User: Here are a nanobody and its target, the very short patch repair endonuclease from Alphaproteobacteria.

Target: MADRLTPERRSWLMSRVRGKNTAPELRVRRAAHALGLRFRLHRKDLPGKPDLVFPKHRVAMFVHGCFWHRHQGCPKASNPKSREDYWAEKFDANTSRDKRVTSELEALGWRVITIWECESRNNSELSDLIRSLVLEEA

Starting nanobody: QVQLVESGGGLVQPGRSLRLSCAASGYRLKFRQMAWYRQAPGKQRELVASIHVIDKTGYADSVKGRFTISRDNGKNTVYLQMNSLKPEDTAVYYCNVGNETYWGQGTQVTVSS

Predicted starting complex, target first:
Amino acid sequence: MADRLTPERRSWLMSRVRGKNTAPELRVRRAAHALGLRFRLHRKDLPGKPDLVFPKHRVAMFVHGCFWHRHQGCPKASNPKSREDYWAEKFDANTSRDKRVTSELEALGWRVITIWECESRNNSELSDLIRSLVLEEA
Amino acid sequence: QVQLVESGGGLVQPGRSLRLSCAASGYRLKFRQMAWYRQAPGKQRELVASIHVIDKTGYADSVKGRFTISRDNGKNTVYLQMNSLKPEDTAVYYCNVGNETYWGQGTQVTVSS
Repeated sequence: MADRLTPERRSWLMSRVRGKNTAPELRVRRAAHALGLRFRLHRKDLPGKPDLVFPKHRVAMFVHGCFWHRHQGCPKASNPKSREDYWAEKFDANTSRDKRVTSELEALGWRVITIWECESRNNSELSDLIRSLVLEEA
Repeated sequence: QVQLVESGGGLVQPGRSLRLSCAASGYRLKFRQMAWYRQAPGKQRELVASIHVIDKTGYADSVKGRFTISRDNGKNTVYLQMNSLKPEDTAVYYCNVGNETYWGQGTQVTVSS
């Protein structure tokens, strides 16, 4: 097979395309569980089907890929060098959907939290982030 | 409703300092990534500095070592300390919250003799 990608890189690429059960999403689930937080997955009745839902804290959480969801200031949110009009349209669709879903969830009384792919790589930073955002520790 | 109000801009001589403030109402800044952008006439808006929820900071190469972003969650305010200002820093500076979701109206910074 003339496959130029390692299995690990191929899996990573496919997870970004599928948009669920991604490696960052799994890291966030494990960290939330380790903190003793109770959450549910894939609430069909909520706009945007948040990756994690914390009913006690009324938090809807999304785990976003930095490239697809245009994480500002992140090296992983690079601008493609070719087919600029095509990518601009794709990125606009994603970011517009993100804004709409956030507005809908907030109108329903949910706190909307985003964990970015790049924020999920360091375990201690991820744990601190989840604690701060979900528990609202002042 | 969310409001972001920038202040602290003005006219200054090269080499001097300014401190910009962005006060938020209707929104808690503690739980969001915050950023300063700037836009010079005829140019695209560019990211200047960012601060993450856990206080990690990032800077554009053109301002590293001269600008410092910080925040005071108690005052629901984010700051940009701008030292050693150059004419190239002349722009309207904008505060941004929530990955480009909410923007302030901007404050003018002019660095000129």

How does it sit?

Reply: All structures and outcomes here are computed, with no binding measured. Numbering runs sequentially along each chain. The binder's CDR1 reaches the target's Glu106 and Glu136. In CDR2, Val53 and Ile54 rest against the target's Leu129, and Lys56 pairs with its Glu125. CDR3 gathers around the target's Gln72 loop.

User: The first trial is K30N+A35S. In CDR1, Lys30 hydrogen-bonds to the target's Glu137 backbone, and Ala35 grazes its Gln72. If I order this variant, should I expect better or worse binding?

Reply: Worse; predicted binding drops, and no reliable pose emerges. Asparagine may be too short to replace lysine, but the serine could also be responsible.

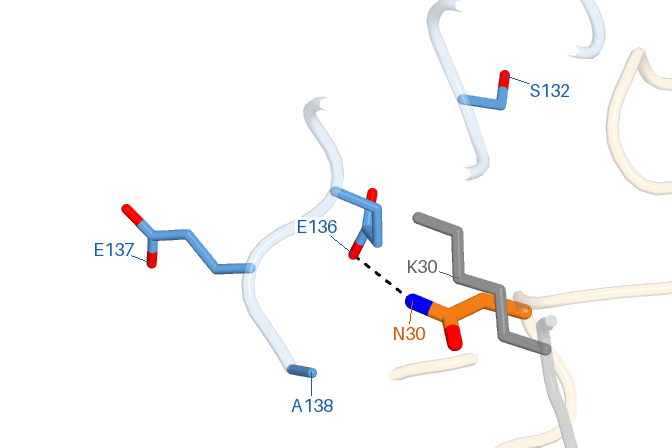
K30N beside the target's Glu136 and Glu137, with the old side chain gray, the new one orange and target residues blue. In every panel, a dashed line is a polar contact in that particular model; only those that persist from model to model count as bonds in the text.

User: Say we engineer N96G+Y102W into CDR3. Asn96 hydrogen-bonds to the target's Gln72, while Tyr102 has no stable partner. Gain, loss, or no real change?

Reply: A predicted loss, with no dependable placement. Glycine may loosen the loop, or tryptophan may crowd it.

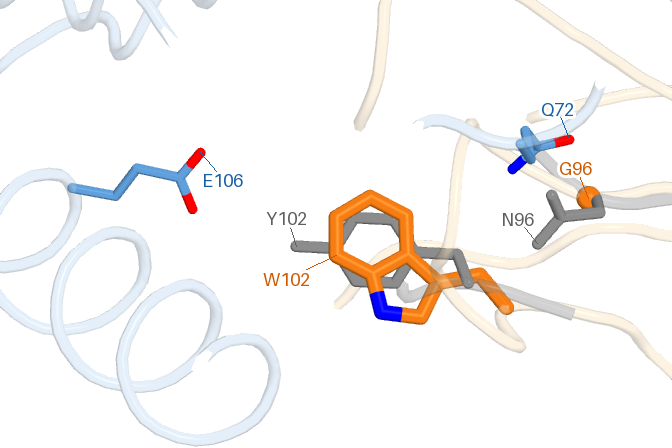
N96G+Y102W laid onto the earlier pose, with the target's Gln72 and Glu106.

User: Lys30 binds the target's Glu137 backbone, Arg32 its Glu106 and Val112, and Asn99 and Glu100 its Gln72 loop. K30I+R32V+N99V+E100S: keep or toss?

Reply: Toss; modelled binding worsens and the pose becomes uncertain. Removing a salt bridge and several hydrogen bonds together probably costs too much.

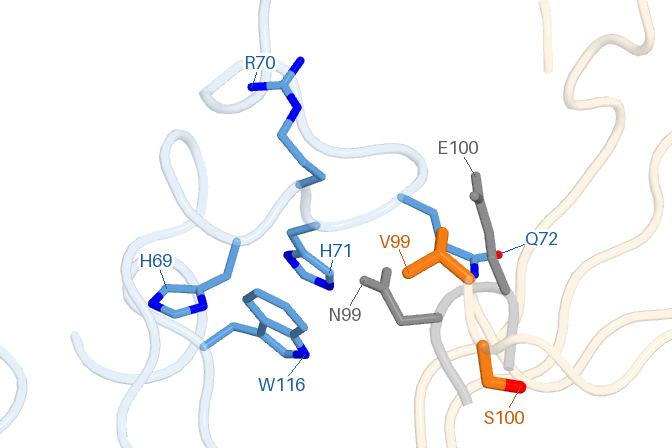
N99V+E100S laid onto the earlier pose, with the target's Arg70, Gln72 and Trp116.

User: His52 in CDR2 brushes the target's His71 and Glu119, and Thr101 in CDR3 brushes its Lys99. Is binding lower or higher after H52R+T101I?

Reply: Higher, by prediction, making this the current lead. Ile101 packs against the target's Thr102, while Arg52 makes only light contacts. The binder's Tyr37 and Tyr102 gain hydrogen bonds to the target's Gln72 and Glu106, respectively. Better packing along the helix may seat CDR3, though neither mutation is tested alone.

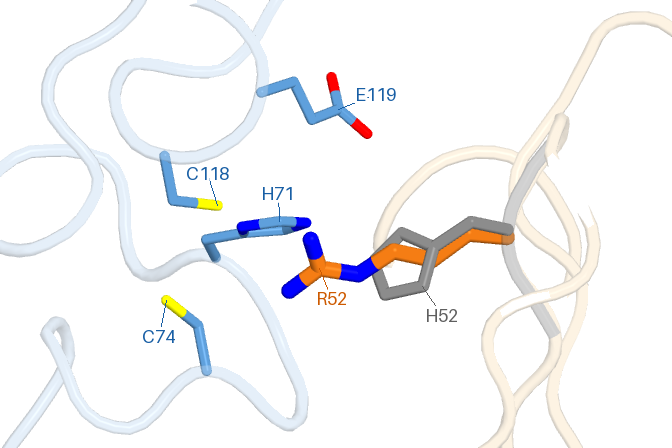
H52R beside the target's His71, Cys74, Cys118 and Glu119.

User: Arg52 lightly touches the target around Glu119, and Glu100 skims its Gln72 and Lys99. Does R52A+E100Q hold on as well as the current lead?

Reply: No, it is expected to hold less well. Ala52 has no lasting contact, and Gln100 only grazes the target's Arg70 and Gln72. Both lost charges lay near opposite ones, so weaker electrostatic attraction is plausible.

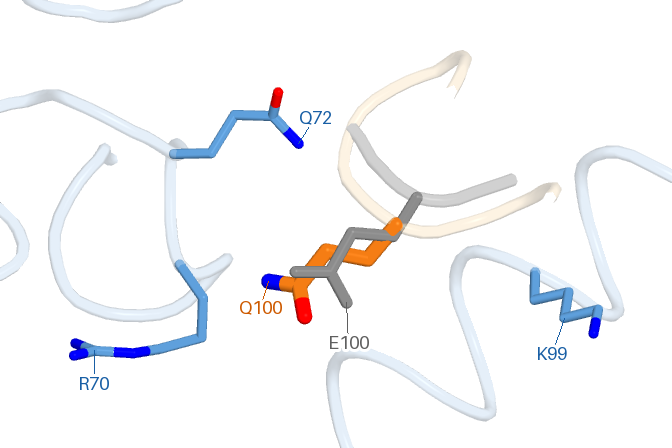
E100Q beside the target's Arg70, Gln72 and Lys99.

User: Gln33 in CDR1 hydrogen-bonds to the target's His71 and Gln72, and Asn96 also bonds to Gln72. Would ordering Q33H+N96H get me better or worse binding?

Reply: Far worse in the prediction, with no settled pose. Two rigid rings may fit poorly where amides met that loop.

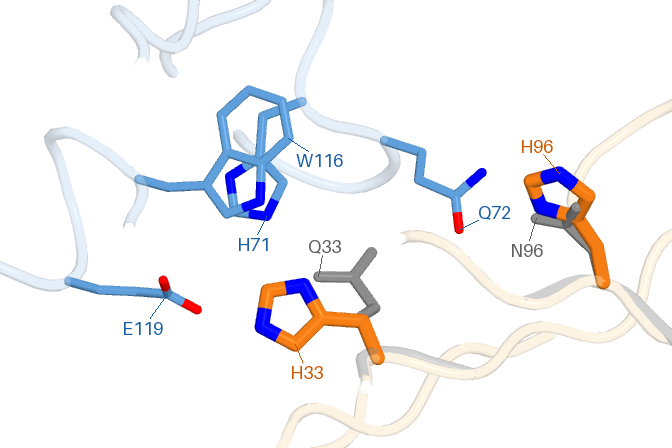
Q33H+N96H laid onto the earlier pose, with the target's His71 and Gln72.

User: Suppose we make F31L+Y102D. Phe31 in CDR1 lies against the target's Leu133 and Glu137, and Tyr102 bonds to its Glu106. Gain, loss, or neither?

Reply: A large computed loss, leaving the placement unresolved. Aspartate would put a negative charge near the target's Glu106, a plausible cause, although the leucine may contribute.

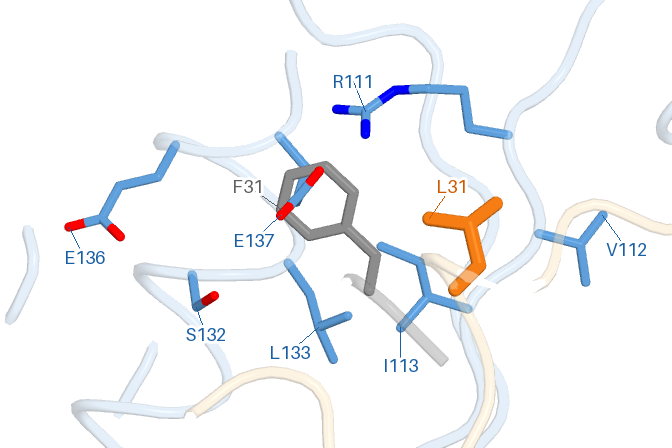
F31L beside the target's Leu133, Glu136 and Glu137.

User: F31A+N96D removes that same ring and changes the amide bonded to the target's Gln72. Keep or toss?

Reply: Either; predicted binding is about the same, so the current lead stays. Ala31 hardly reaches the target's Leu133, and Asp96 has no steady partner. Both original contacts seem dispensable, which points toward Y102D in the previous trial.

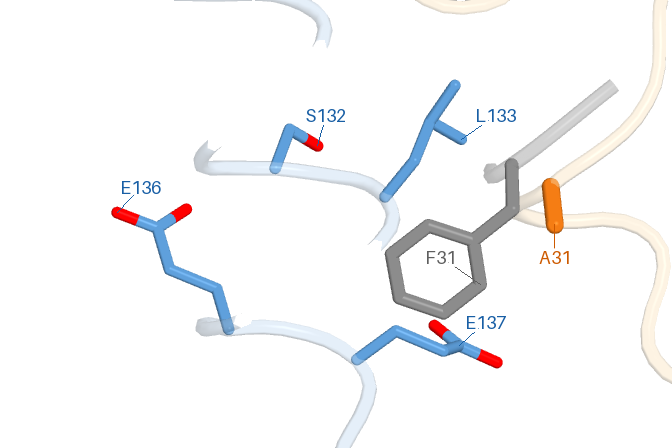
F31A beside the target's Leu133 and Glu137.

User: Asn96 bonds to the target's Gln72, and Ile101 rests on its Thr102. Lower or higher after N96S+I101Y?

Reply: Neither; modelled binding is essentially unchanged, and the lead stands. Ser96 just brushes the target's Gln72. Tyr101 packs against its Asp98 and Lys99, and the residue's backbone hydrogen-bonds to Lys99. This helix apparently accommodates either bulky side chain.

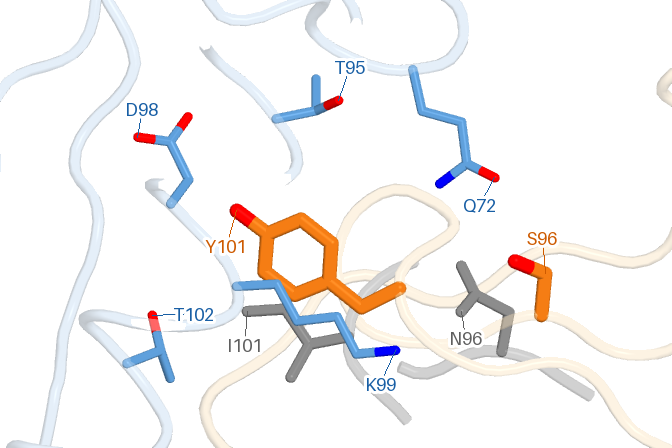
N96S+I101Y with the target's Gln72, Asp98, Lys99 and Thr102.

User: Gln33 bonds to the target's His71 and Gln72, and Tyr102 to its Glu106. Does Q33L+Y102R hold on as well?

Reply: No, it is predicted to hold far less well, without a trustworthy pose. Leucine cannot make glutamine's side-chain hydrogen bonds, and any attraction between arginine and the target's Glu106 seems insufficient.

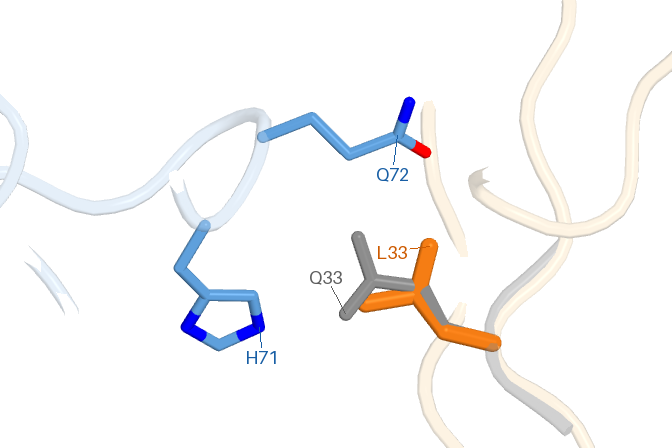
Q33L laid onto the earlier pose, with the target's His71 and Gln72.

User: I'm considering ordering E100S+Y102H. Glu100 skims the target's Gln72 and Lys99, and Tyr102 bonds to its Glu106. Better or worse?

Reply: Much worse, computationally, with no convincing placement. Losing the acid near the target's Lys99 may matter, or histidine may fall short of Glu106 in this pose.

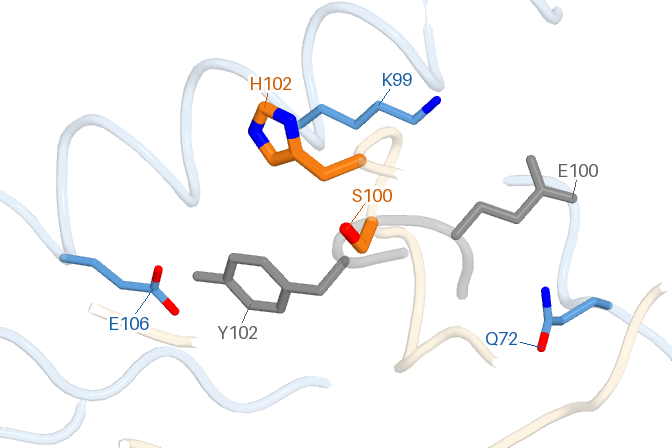
E100S+Y102H laid onto the earlier pose, with the target's Gln72, Lys99 and Glu106.

User: Say we put R52G+I54P into CDR2. Arg52 brushes the target's Glu119 and nearby residues, and Ile54 covers its Leu129. Gain or loss?

Reply: A large predicted loss, and the pose is undetermined. Glycine and proline could reshape the loop, besides removing a charge and altering hydrophobic packing.

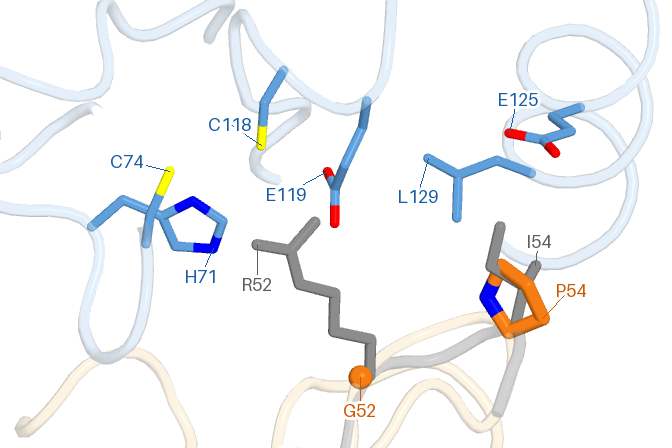
R52G+I54P laid onto the earlier pose, with the target's Glu119, Glu125 and Leu129.

User: Leu29 in CDR1 and Gly58 in CDR2 have no stable contacts, Lys30 now grazes the target's Glu136, and Tyr102 bonds to its Glu106. L29G+K30R+G58Y+Y102H: keep or toss?

Reply: Keep; predicted binding improves, and this becomes the current lead. The pose shifts. Arg30 forms a salt bridge with the target's Glu136 and hydrogen-bonds to its Glu137 backbone. Tyr58 rests on the target's Gly73, Gly29 skims its Arg111, and His102 retains the Glu106 bond, so histidine can serve here. The binder's Tyr27 settles against the target's Arg111, while Arg32 trades Glu106 for Glu119. Glycine may let CDR1 rearrange, but the credit is shared.

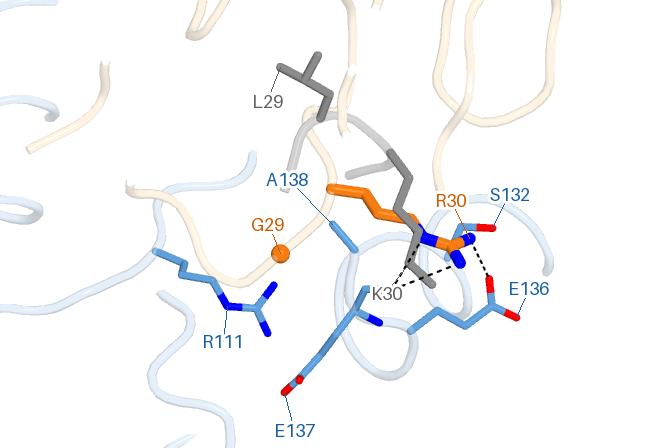
L29G+K30R with the old binder laid onto the new pose, near the target's Arg111, Glu136 and Ala138.

User: Arg32 now pairs with the target's Glu119 and touches its Leu133, while Gln33 has no steady partner. Lower or higher after R32A+Q33T?

Reply: Higher in the model, so this takes over as the current lead. Ala32 still packs on the target's Leu133, and Thr33 makes no lasting contact. The binder's Arg52 leaves the target's Glu125 and bonds to its Thr114 backbone, Lys56 pairs with Glu125, and framework Leu47 meets Gln72. Smaller side chains may give CDR2 room to settle, and Gln33 had no bonds left to lose.

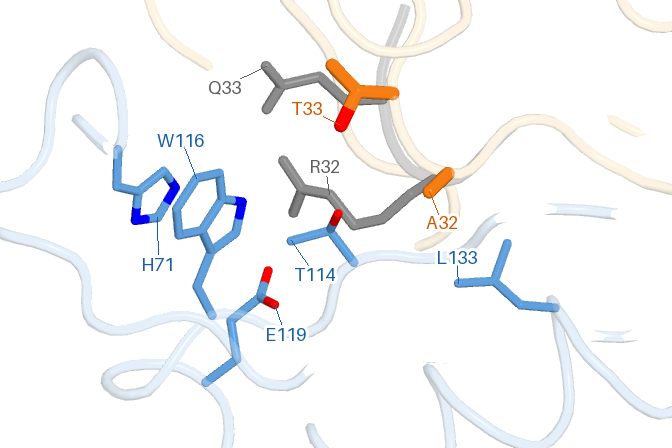
R32A+Q33T with the target's Thr114, Glu119 and Leu133.

User: Gly29 skims the target's Arg111, Glu137 and Ala138, and Phe31 now only brushes its Leu133. Does G29L+F31W hold on as well?

Reply: No, predicted binding is far weaker. Trp31 packs against the target's Arg111 and Ile113, but Leu29 finds no partner and the pose moves. The binder's Tyr27 loses Arg111, and Arg30 loses its Glu136 salt bridge. Added bulk probably displaces CDR1, and Asn99's renewed bonds to the target's Gln72 loop do not compensate.

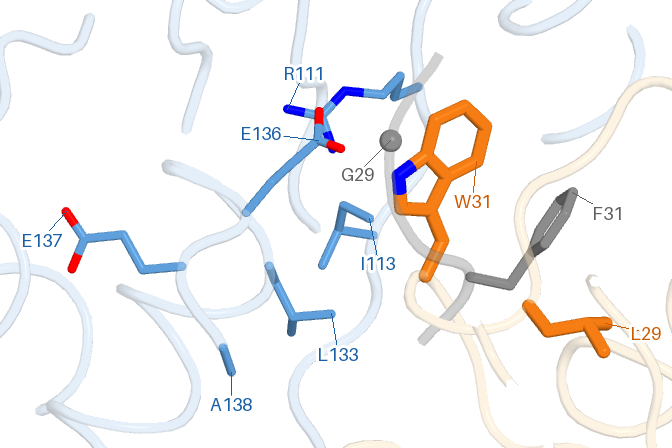
G29L+F31W with the target's Arg111, Ile113 and Glu136.

User: Which design comes out best, and what does this target want?

Reply: The lead carrying L29G+K30R+R32A+Q33T+H52R+G58Y+T101I+Y102H has a confidently modelled interface and far better predicted binding than the start.

Best design: QVQLVESGGGLVQPGRSLRLSCAASGYRGRFATMAWYRQAPGKQRELVASIRVIDKTYYADSVKGRFTISRDNGKNTVYLQMNSLKPEDTAVYYCNVGNEIHWGQGTQVTVSS

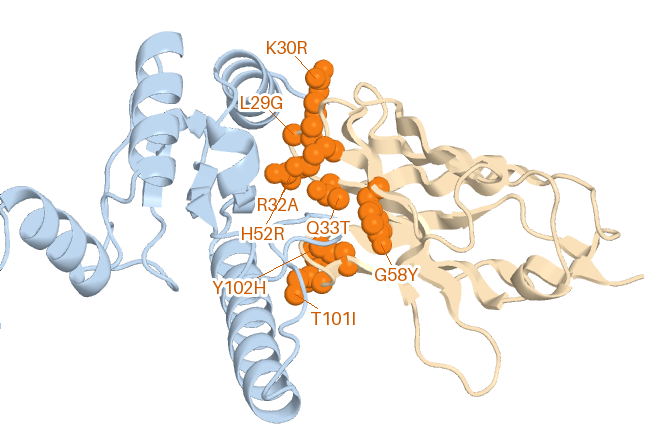
The whole final complex, with the target pale blue, the binder pale orange and side chains that differ from the start as orange spheres.

The predictions favor long, positive side chains facing the target's acids: Arg30 at Glu136, Arg52 at Glu119 and Lys56 at Glu125. They favor hydrophobic Ala32, Val53 and Ile54 along the target's Leu129 and Leu133 helix, with Tyr27 on its Arg111 and Tyr58 on its Gly73. CDR3 suits an acid at 100 for the target's Lys99, a bulky residue at 101, and a hydrogen-bonding ring at 102 for its Glu106.

They disfavor adding bulk at binder positions 29 and 31 together, stripping the charges at 52 and 100, glycine with proline in CDR2, and an acid at 102. These preferences come from combined mutations and can depend on the pose.